# Mutating a nanobody against a Halovivax small heat shock protein

The target was a molecular chaperone, a small heat shock protein from Halovivax.

Target sequence: MAGIRDALRELPSDVFYDLLADEDAYLLVVDLPGVSATTLDVTVDAGALHVDATRELTHPDDFEYVEENRPDRRELTISLPDDADGDAVETDIDRGVLEVTIPKLDATAIDVVDEDGAT

Starting nanobody, numbered sequentially along the chain: EVQLLESGGGLVQAGDSLRLSCAASGRTFSIKSMGWFRQAPGKEREFVAAIRLKGSRTYYADSVKGRFTISRDNAKNTVYLQMNSLKPEDTAIYYCAAIVNRVVLNVDREGSYDYWGQGTQVTVSS

A model of the two together, with the target as the first chain:
Amino acid sequence: MAGIRDALRELPSDVFYDLLADEDAYLLVVDLPGVSATTLDVTVDAGALHVDATRELTHPDDFEYVEENRPDRRELTISLPDDADGDAVETDIDRGVLEVTIPKLDATAIDVVDEDGAT
Amino acid sequence: EVQLLESGGGLVQAGDSLRLSCAASGRTFSIKSMGWFRQAPGKEREFVAAIRLKGSRTYYADSVKGRFTISRDNAKNTVYLQMNSLKPEDTAIYYCAAIVNRVVLNVDREGSYDYWGQGTQVTVSS
């Protein structure tokens, strides 16, 4: 947990994200306006998530930039928590919202339920 | 180094089934994903199906969804493509490919694959 929160705090201030968790996984949600599955590259290597995203540039041909403030490409590197199963990471991107599901390694569960009071 | 060998191609009739095999050898412990691509004459090579070996997560191109099934034999380092309800437009050379040492989420991009087989011909006559 701590490692991924530290990595997320180091992202550029114009990269918006949410981090969620349940008992089995983390869910990272990242806004990547104008990015699609065809312009997105995500890998997990050496305990880090690498995101390479390119915004699709769709402007009418007769328009020229007066100001260009939106980056067209983002390269993000996010260290995964020690309990993350990097081999099982899943992604989905829809309408410029990237969802990264990060399963946890074999969770230790307390599966003992004391039933002796029932009888 | 990883070597990939496809087998099981052939000539079949429309509506038939065929099973392709891809046997991996060499440094197979480094393989994270295996996939199938195909190239029809005069066309670009296109994604067909892939499997991530941990968890056996599968992925399919829309054109084959429901007809093709990718699977693996963990003991043999072999991946299979079961092709049912074959159509003439499935005619192509089918290539097996592997990603090593890293997990890549864009399994449908041929540029993500590190090693490739020589291909096996599948011909579907009407």
């Amino acid at each position: 947990m701590a490692g991924i929160r530290d990595a997320l705090r180091e992202l550029p201030s114009d990269v918006f994200y949410d981090l969620l968790a349940d008992e089995d996984a983390y869910l990272l949600v990242v806004d990547l306006p104008g990015v699609s599955a065809t312009t997105l590259d995500v890998t997990v290597d050496a305990g880090a998530l690498h995101v390479d995203a390119t915004r699709e540039l769709t402007h009418p041909d007769d328009f020229e930039y007066v100001e260009e403030n939106r980056p067209d490409r983002r390269e993000l590197t996010i260290s995964l928590p020690d309990d993350a199963d990097g081999d099982a990471v899943e992604t989905d991107i829809d309408r410029g919202v990237l969802e990264v599901t990060i399963p946890k390694l074999d969770a230790t569960a307390i599966d003992v339920v004391d039933e002796d009071g029932a009888t | 180094e990883v070597q990939l060998l496809e087998s099981g191609g052939g000539l079949v009739q429309a509506g038939d089934s065929l099973r392709l095999s891809c046997a991996a050898s060499g440094r197979t412990f480094s393989i994270k994903s295996m996939g199938w691509f195909r190239q029809a004459p005069g066309k670009e090579r296109e994604f067909v199906a892939a499997i991530r070996l941990k968890g056996s997560r599968t992925y399919y191109a829309d054109s084959v969804k429901g007809r093709f099934t990718i699977s693996r034999d963990n003991a043999k380092n072999t991946v299979y493509l079961q092709m049912n309800s074959l159509k003439p437009e499935d005619t192509a050379i089918y290539y097996c490919a592997a990603i090593v040492n890293r997990v890549v989420l864009n399994v449908d991009r041929e540029g993500s694959y590190d090693y490739w087989g020589q291909g096996t011909q599948v011909t579907v006559s009407s």

All structures and binding effects described here were computed, not measured.

## Round 1: Val103→Ser

Val103, in the nanobody's CDR3, had no contacts that could be assigned, because the starting design lacked a reliable pose. The predicted verdict on serine was an impaired binder, and the parent stayed. The variant was no easier to place, so contacts could not explain the decline.

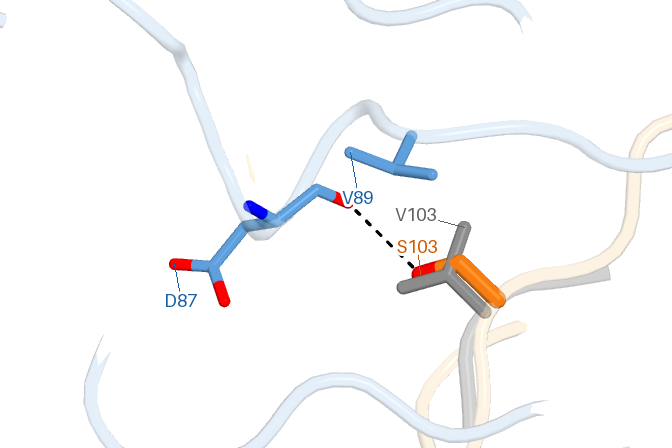
Val103→Ser near target Asp87 and Val89, with the old binder overlaid on the new pose (old side chain gray, new one orange, target residues blue). In every panel, a dashed line is a polar contact in that particular model; the discussion ignores those that don't recur across predictions.

## Round 2: Asn101→Asp

Asn101, also in CDR3, likewise had no known partner. Its mutation improved predicted binding, and the variant became the parent. A credible pose emerged, but Asp101 only grazed the target's Asp45. Two neighboring acids offer no obvious attraction, so the benefit may have been indirect, perhaps through loop shape.

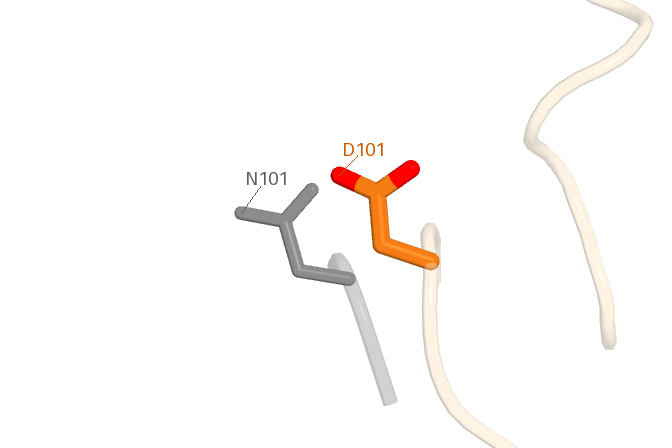
Asn101→Asp, with no target residue close enough to be drawn.

## Round 3: Ser112→Leu

Ser112 in CDR3 made no consistent contact with the target. The predicted outcome was a loss of affinity, and the mutation was dropped. Leucine found no partner either, leaving the loss unexplained by contacts.

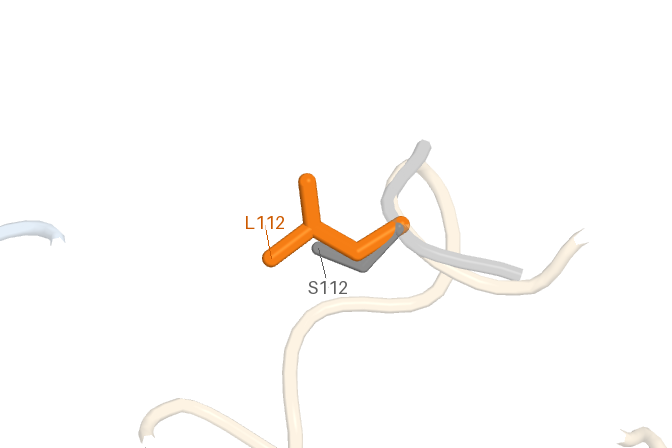
Ser112→Leu, with no target residue within drawing range.

## Round 4: Lys32→Val and Asn106→Gly

Lys32 in CDR1 lay against the target's Asp87 and formed a salt bridge with it. Asn106 in CDR3 hydrogen-bonded to the target backbone at Ala37, Leu40 and Val42.

Modelled target engagement fell far below that of the parent, which was kept. The variant had no dependable pose. Valine cannot pair with an acid and glycine has no side chain to offer, so either mutation could have contributed.

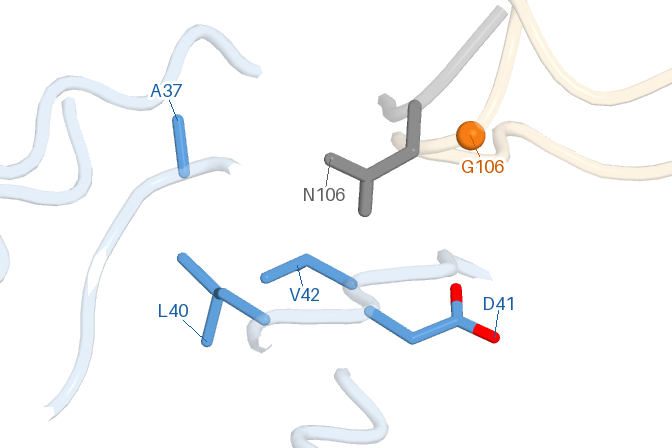
Asn106→Gly near target Ala37, Leu40, Asp41 and Val42, with the variant overlaid on the parent's pose.

## Round 5: Leu105→Thr and Arg109→Pro

Leu105 in CDR3 shared a backbone-to-backbone hydrogen bond with target Val42 and packed against Val42, Glu90 and Thr91. Arg109, in the same loop, formed a salt bridge with target Asp41 and hydrogen-bonded to the backbone of Thr38 and Leu40.

The computed verdict was a severely impaired binder, and both mutations were discarded. No convincing pose remained. Threonine offers less nonpolar surface, while proline removes the charge and constrains the loop, but their effects could not be separated.

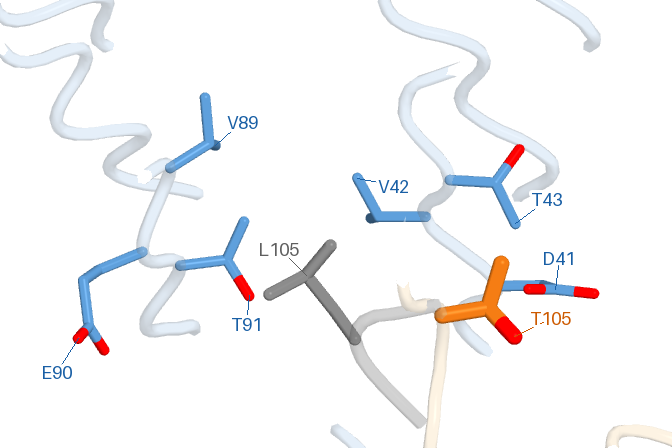
Leu105→Thr near target Val42, Glu90 and Thr91, with the variant overlaid on the parent's pose.

## Round 6: Val103→Ile

In the current parent, Val103 paired its backbone with that of target Val44 and rested against Asp87. Isoleucine weakened predicted binding and was not kept. The pose became uncertain. Since smaller, polar serine had also fared worse, this position seemed to prefer valine's size and character.

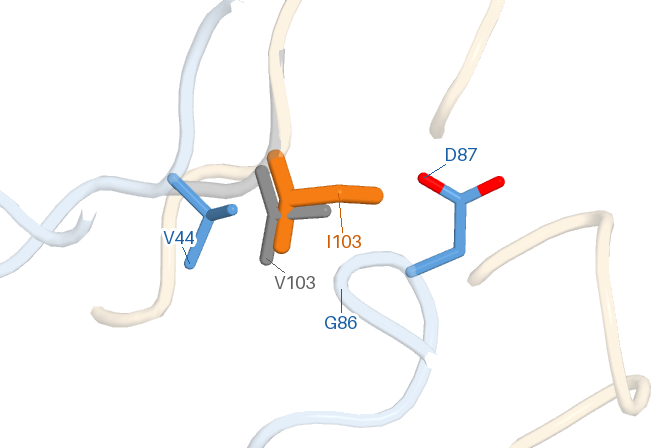
Val103→Ile beside target Val44, Gly86 and Asp87.

## Round 7: Lys54→Arg

Lys54 in CDR2 formed a salt bridge with target Asp85 and leaned on Asp87. The prediction was a gain of affinity, making this variant the parent. Arg54 kept the same contacts. Its broad guanidinium group may have suited this acidic loop better than lysine's single amine, though no new contact confirmed that.

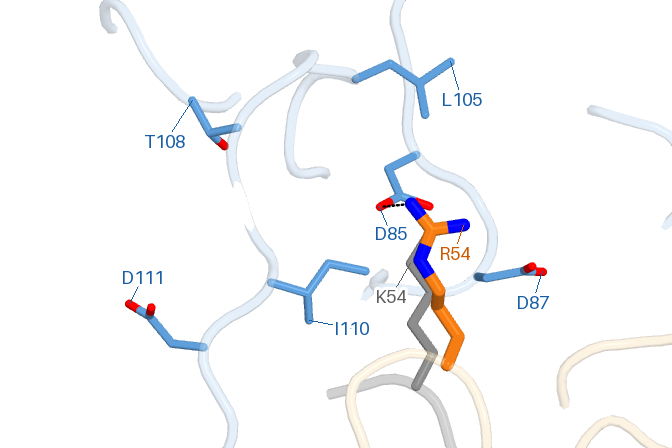
Lys54→Arg, with target Asp85 and Asp87 among the residues drawn.

## Round 8: Arg54→Tyr and Arg109→Lys

Arg54 engaged target Asp85 and Asp87, while Arg109 held Asp41 and the backbone of Thr38 and Leu40. With both replaced, computed engagement dropped sharply, and the parent stood. The variant could not be placed reliably. Tyrosine gave up a charge and lysine offered fewer hydrogen-bond donors, so both were plausible causes.

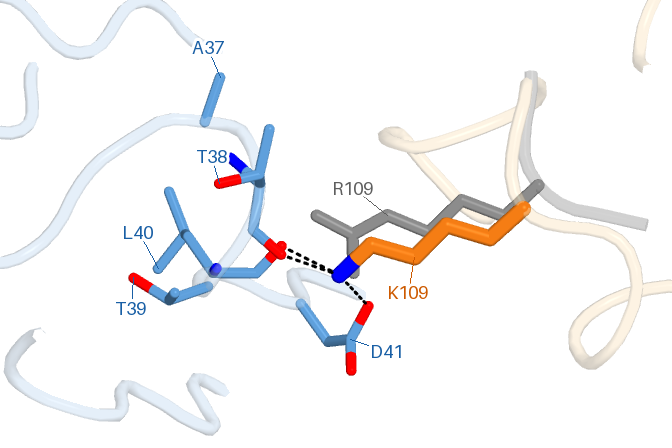
Arg109→Lys beside the target stretch from Ala37 to Asp41.

## Round 9: Gly55→Thr

Gly55 in CDR2 had no stable contact with the target. Threonine yielded an improved binder in the prediction and was carried forward. Thr55 packed against target Ala88, and the pose shifted. The added nonpolar contact probably helped, although the repositioning may also have mattered.

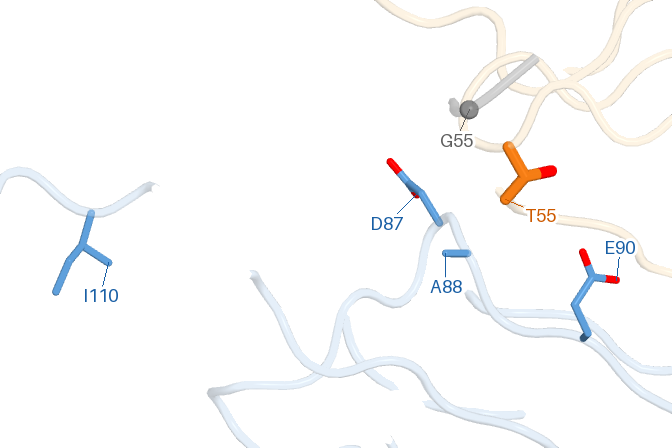
Gly55→Thr near target Asp87, Ala88 and Glu90.

## Round 10: Val103→Ile

This mutation was tried again on the newer parent, where Val103 still bonded to the backbone of target Val44 and touched Asp87. It impaired predicted binding, so valine stayed.

This time Ile103 preserved both contacts. The nanobody's Arg54 gained a salt bridge to target Asp87, while its Lys32 stopped packing on that residue. The extra methyl group may have disturbed the arrangement around Asp87.

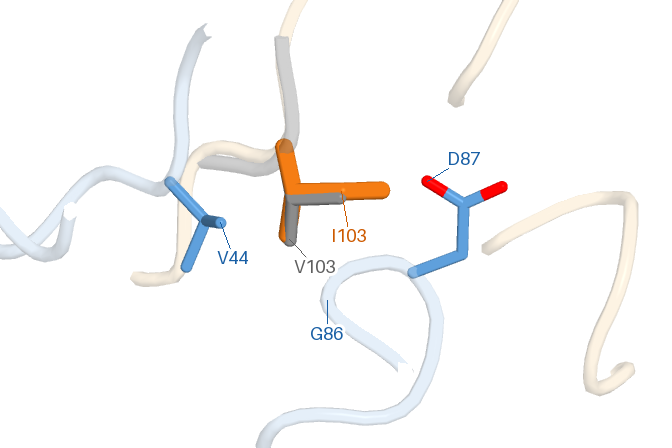
Val103→Ile in the newer parent, beside target Val44, Gly86 and Asp87.

## Round 11: Val104→Ile

Val104 in CDR3 packed against target Thr43. The calculation indicated a loss of affinity, and the parent was unchanged.

Ile104 only brushed target Val42 and Thr43, and the nanobody's Leu105 lost its packing on Thr91. Its Tyr59 gained a hydrogen bond to Glu90 and its Arg102 reached Thr43, evidently without compensating. The longer side chain probably loosened the fit along the target strand.

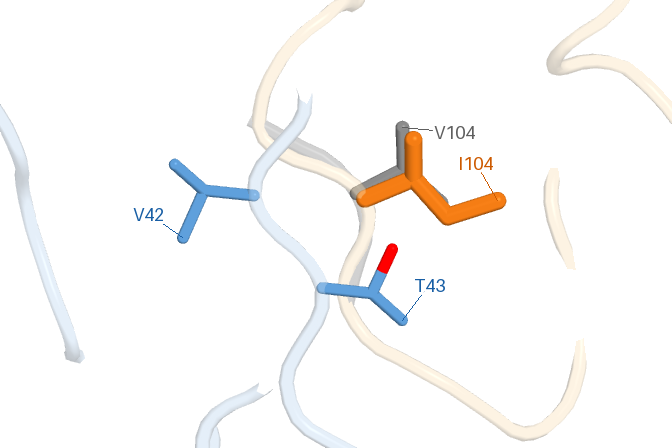
Val104→Ile beside target Val42 and Thr43.

## Round 12: Asn106→Phe and Gly111→Tyr

Asn106 now hydrogen-bonded to the backbone of target Leu40 and Val42, while Gly111, also in CDR3, had no lasting contact. Predicted engagement improved on the parent's, and both mutations were adopted.

Phe106 packed against target Ala37, Leu40, Asp41, Val42 and Thr91. Tyr111 lay against Asp41 and hydrogen-bonded to it. The nanobody's Lys32 lost its packing on Asp87, and its Arg109 lost the bond to Thr38. Broader aromatic packing may have outweighed the lost contacts, but neither mutation was tested alone.

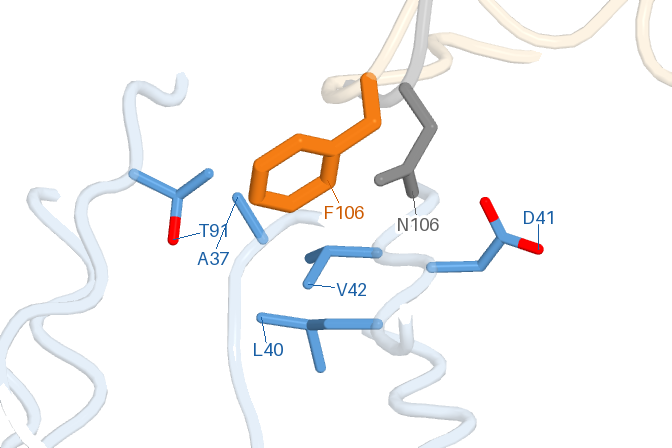
Asn106→Phe among target Ala37, Leu40, Asp41, Val42 and Thr91.

## Round 13: Leu105→Phe

Leu105 still paired with the backbone of target Val42 and sat against Val42, Glu90 and Thr91. The modelled verdict was a much poorer binder, so leucine remained. No trustworthy pose was found. A rigid ring may not have fitted the space leucine occupied between the two target strands.

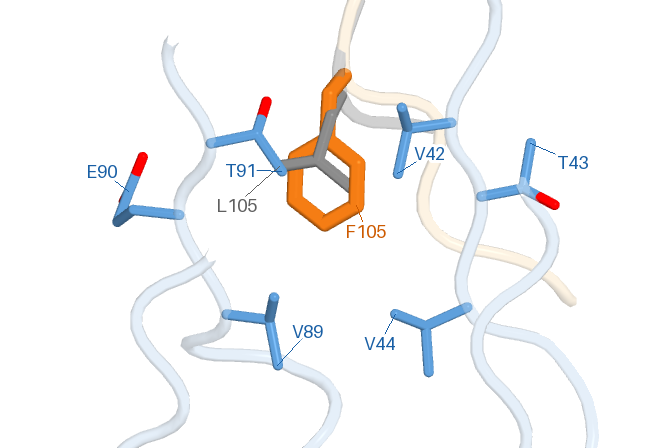
Leu105→Phe near target Val42, Val44, Glu90 and Thr91.

## Round 14: Lys32→Leu

Lys32 retained its salt bridge to target Asp87. Leucine greatly weakened predicted binding and was rejected. The variant had no well-defined pose. Together with the valine variant of round 4, this suggested that the position needed a positive charge, which a hydrophobic side chain could not supply.

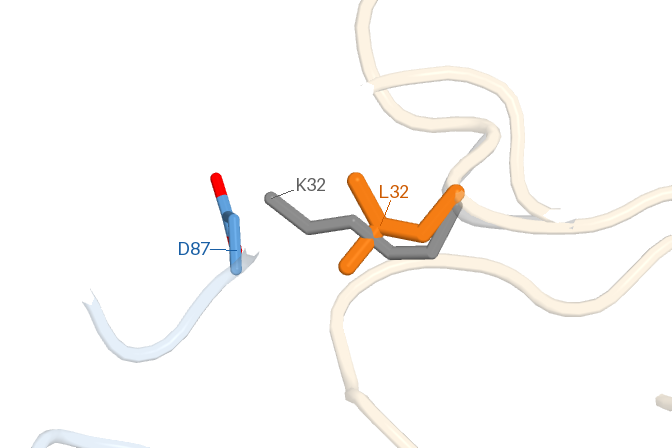
Lys32→Leu near target Asp87, with the variant overlaid on the parent's pose.

## Round 15: Arg57→Tyr

Arg57 in CDR2 formed a salt bridge with target Glu90. A large loss of affinity was predicted, and the parent was retained. The pose was again unresolved. Tyrosine can donate a hydrogen bond but carries no positive charge, so the missing salt bridge was the likely cause.

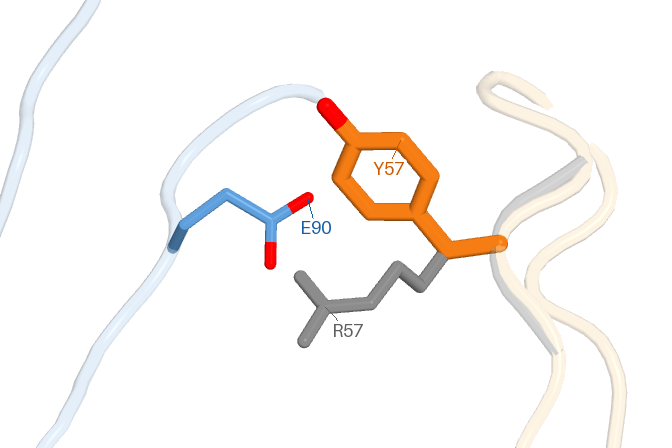
Arg57→Tyr near target Glu90, with the variant overlaid on the parent's pose.

## Round 16: Arg109→Lys

Arg109 formed a salt bridge with target Asp41 and now hydrogen-bonded to the backbone of Ala37 and Leu40. With lysine as the only change, modelled engagement was greatly reduced, and arginine stayed.

Lys109 kept all those partners, and the nanobody's Leu105 even gained packing on Thr43, so the contacts did not explain the drop. Arginine's several donor groups may have served these partners with better geometry.

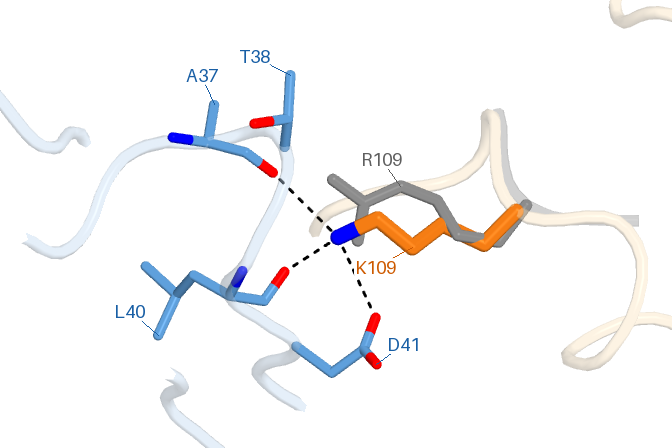
Arg109→Lys beside target Ala37, Thr38, Leu40 and Asp41.

## Round 17: Arg102→Leu and Leu105→Pro

Arg102 in CDR3 rested against target Asp45, while Leu105 bonded to the Val42 backbone and packed on Val42, Glu90 and Thr91. The pair gave a far weaker predicted binder and was set aside. No firm pose emerged. Proline lacks the backbone NH used in strand pairing, and leucine removed a positive charge beside an acid, so either could have been responsible.

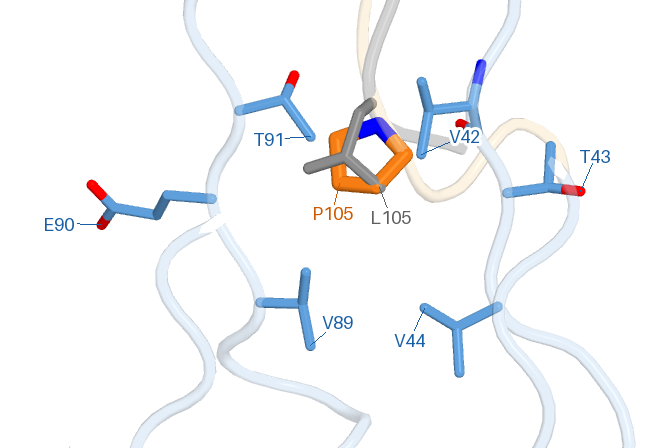
Leu105→Pro near target Val42, Val44, Glu90 and Thr91.

## The best design

The best design was the parent established in round 12, carrying Asn101→Asp, Lys54→Arg, Gly55→Thr, Asn106→Phe and Gly111→Tyr. Its predicted binding was far better than the starting design's, and its interface was modelled with confidence.

Final sequence: EVQLLESGGGLVQAGDSLRLSCAASGRTFSIKSMGWFRQAPGKEREFVAAIRLRTSRTYYADSVKGRFTISRDNAKNTVYLQMNSLKPEDTAIYYCAAIVDRVVLFVDREYSYDYWGQGTQVTVSS

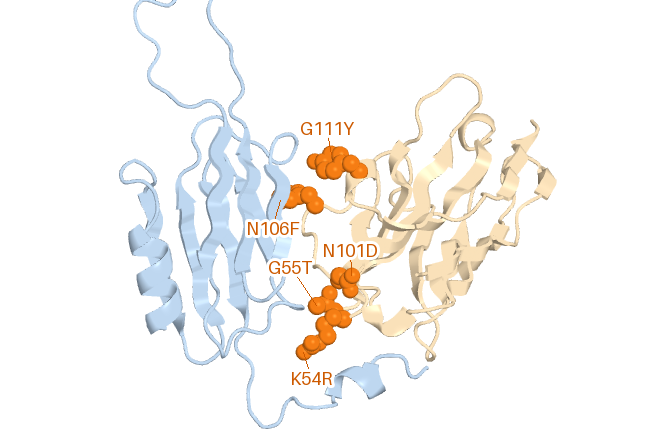
The whole final complex, with the target pale blue, the binder pale orange and side chains that differ from the start as orange spheres.

## What this target wants from a binder

The predictions favored a CDR3 running along the target's Leu40–Asp45 strand, with the backbones of binder Val103 and Leu105 bonded to target Val44 and Val42. Valine at binder positions 103 and 104 and leucine at 105 fitted best among the residues tried. Nearby, Phe106 covering a largely nonpolar patch and Tyr111 bonding to target Asp41 were favored as a pair.

Around this core, the models favored positive side chains facing the target's acids. Binder Lys32 met Asp87, Arg54 met Asp85 and Asp87, Arg52 and Arg57 met Glu90, and Arg109 met Asp41. Arg52 also bonded to the backbone of Asp87 and Val89, and Arg102 lay against Asp45. Arginine was preferred to lysine at both 54 and 109. Threonine was favored at 55, against target Ala88, and aspartate at 101 despite its minimal contact.

The predictions argued against neutralizing the salt-bridging residues, enlarging the side chains at binder positions 103 to 105, or placing serine at 103 or leucine at 112. Proline at 105 or 109 also looked risky, though each was tested only alongside another mutation.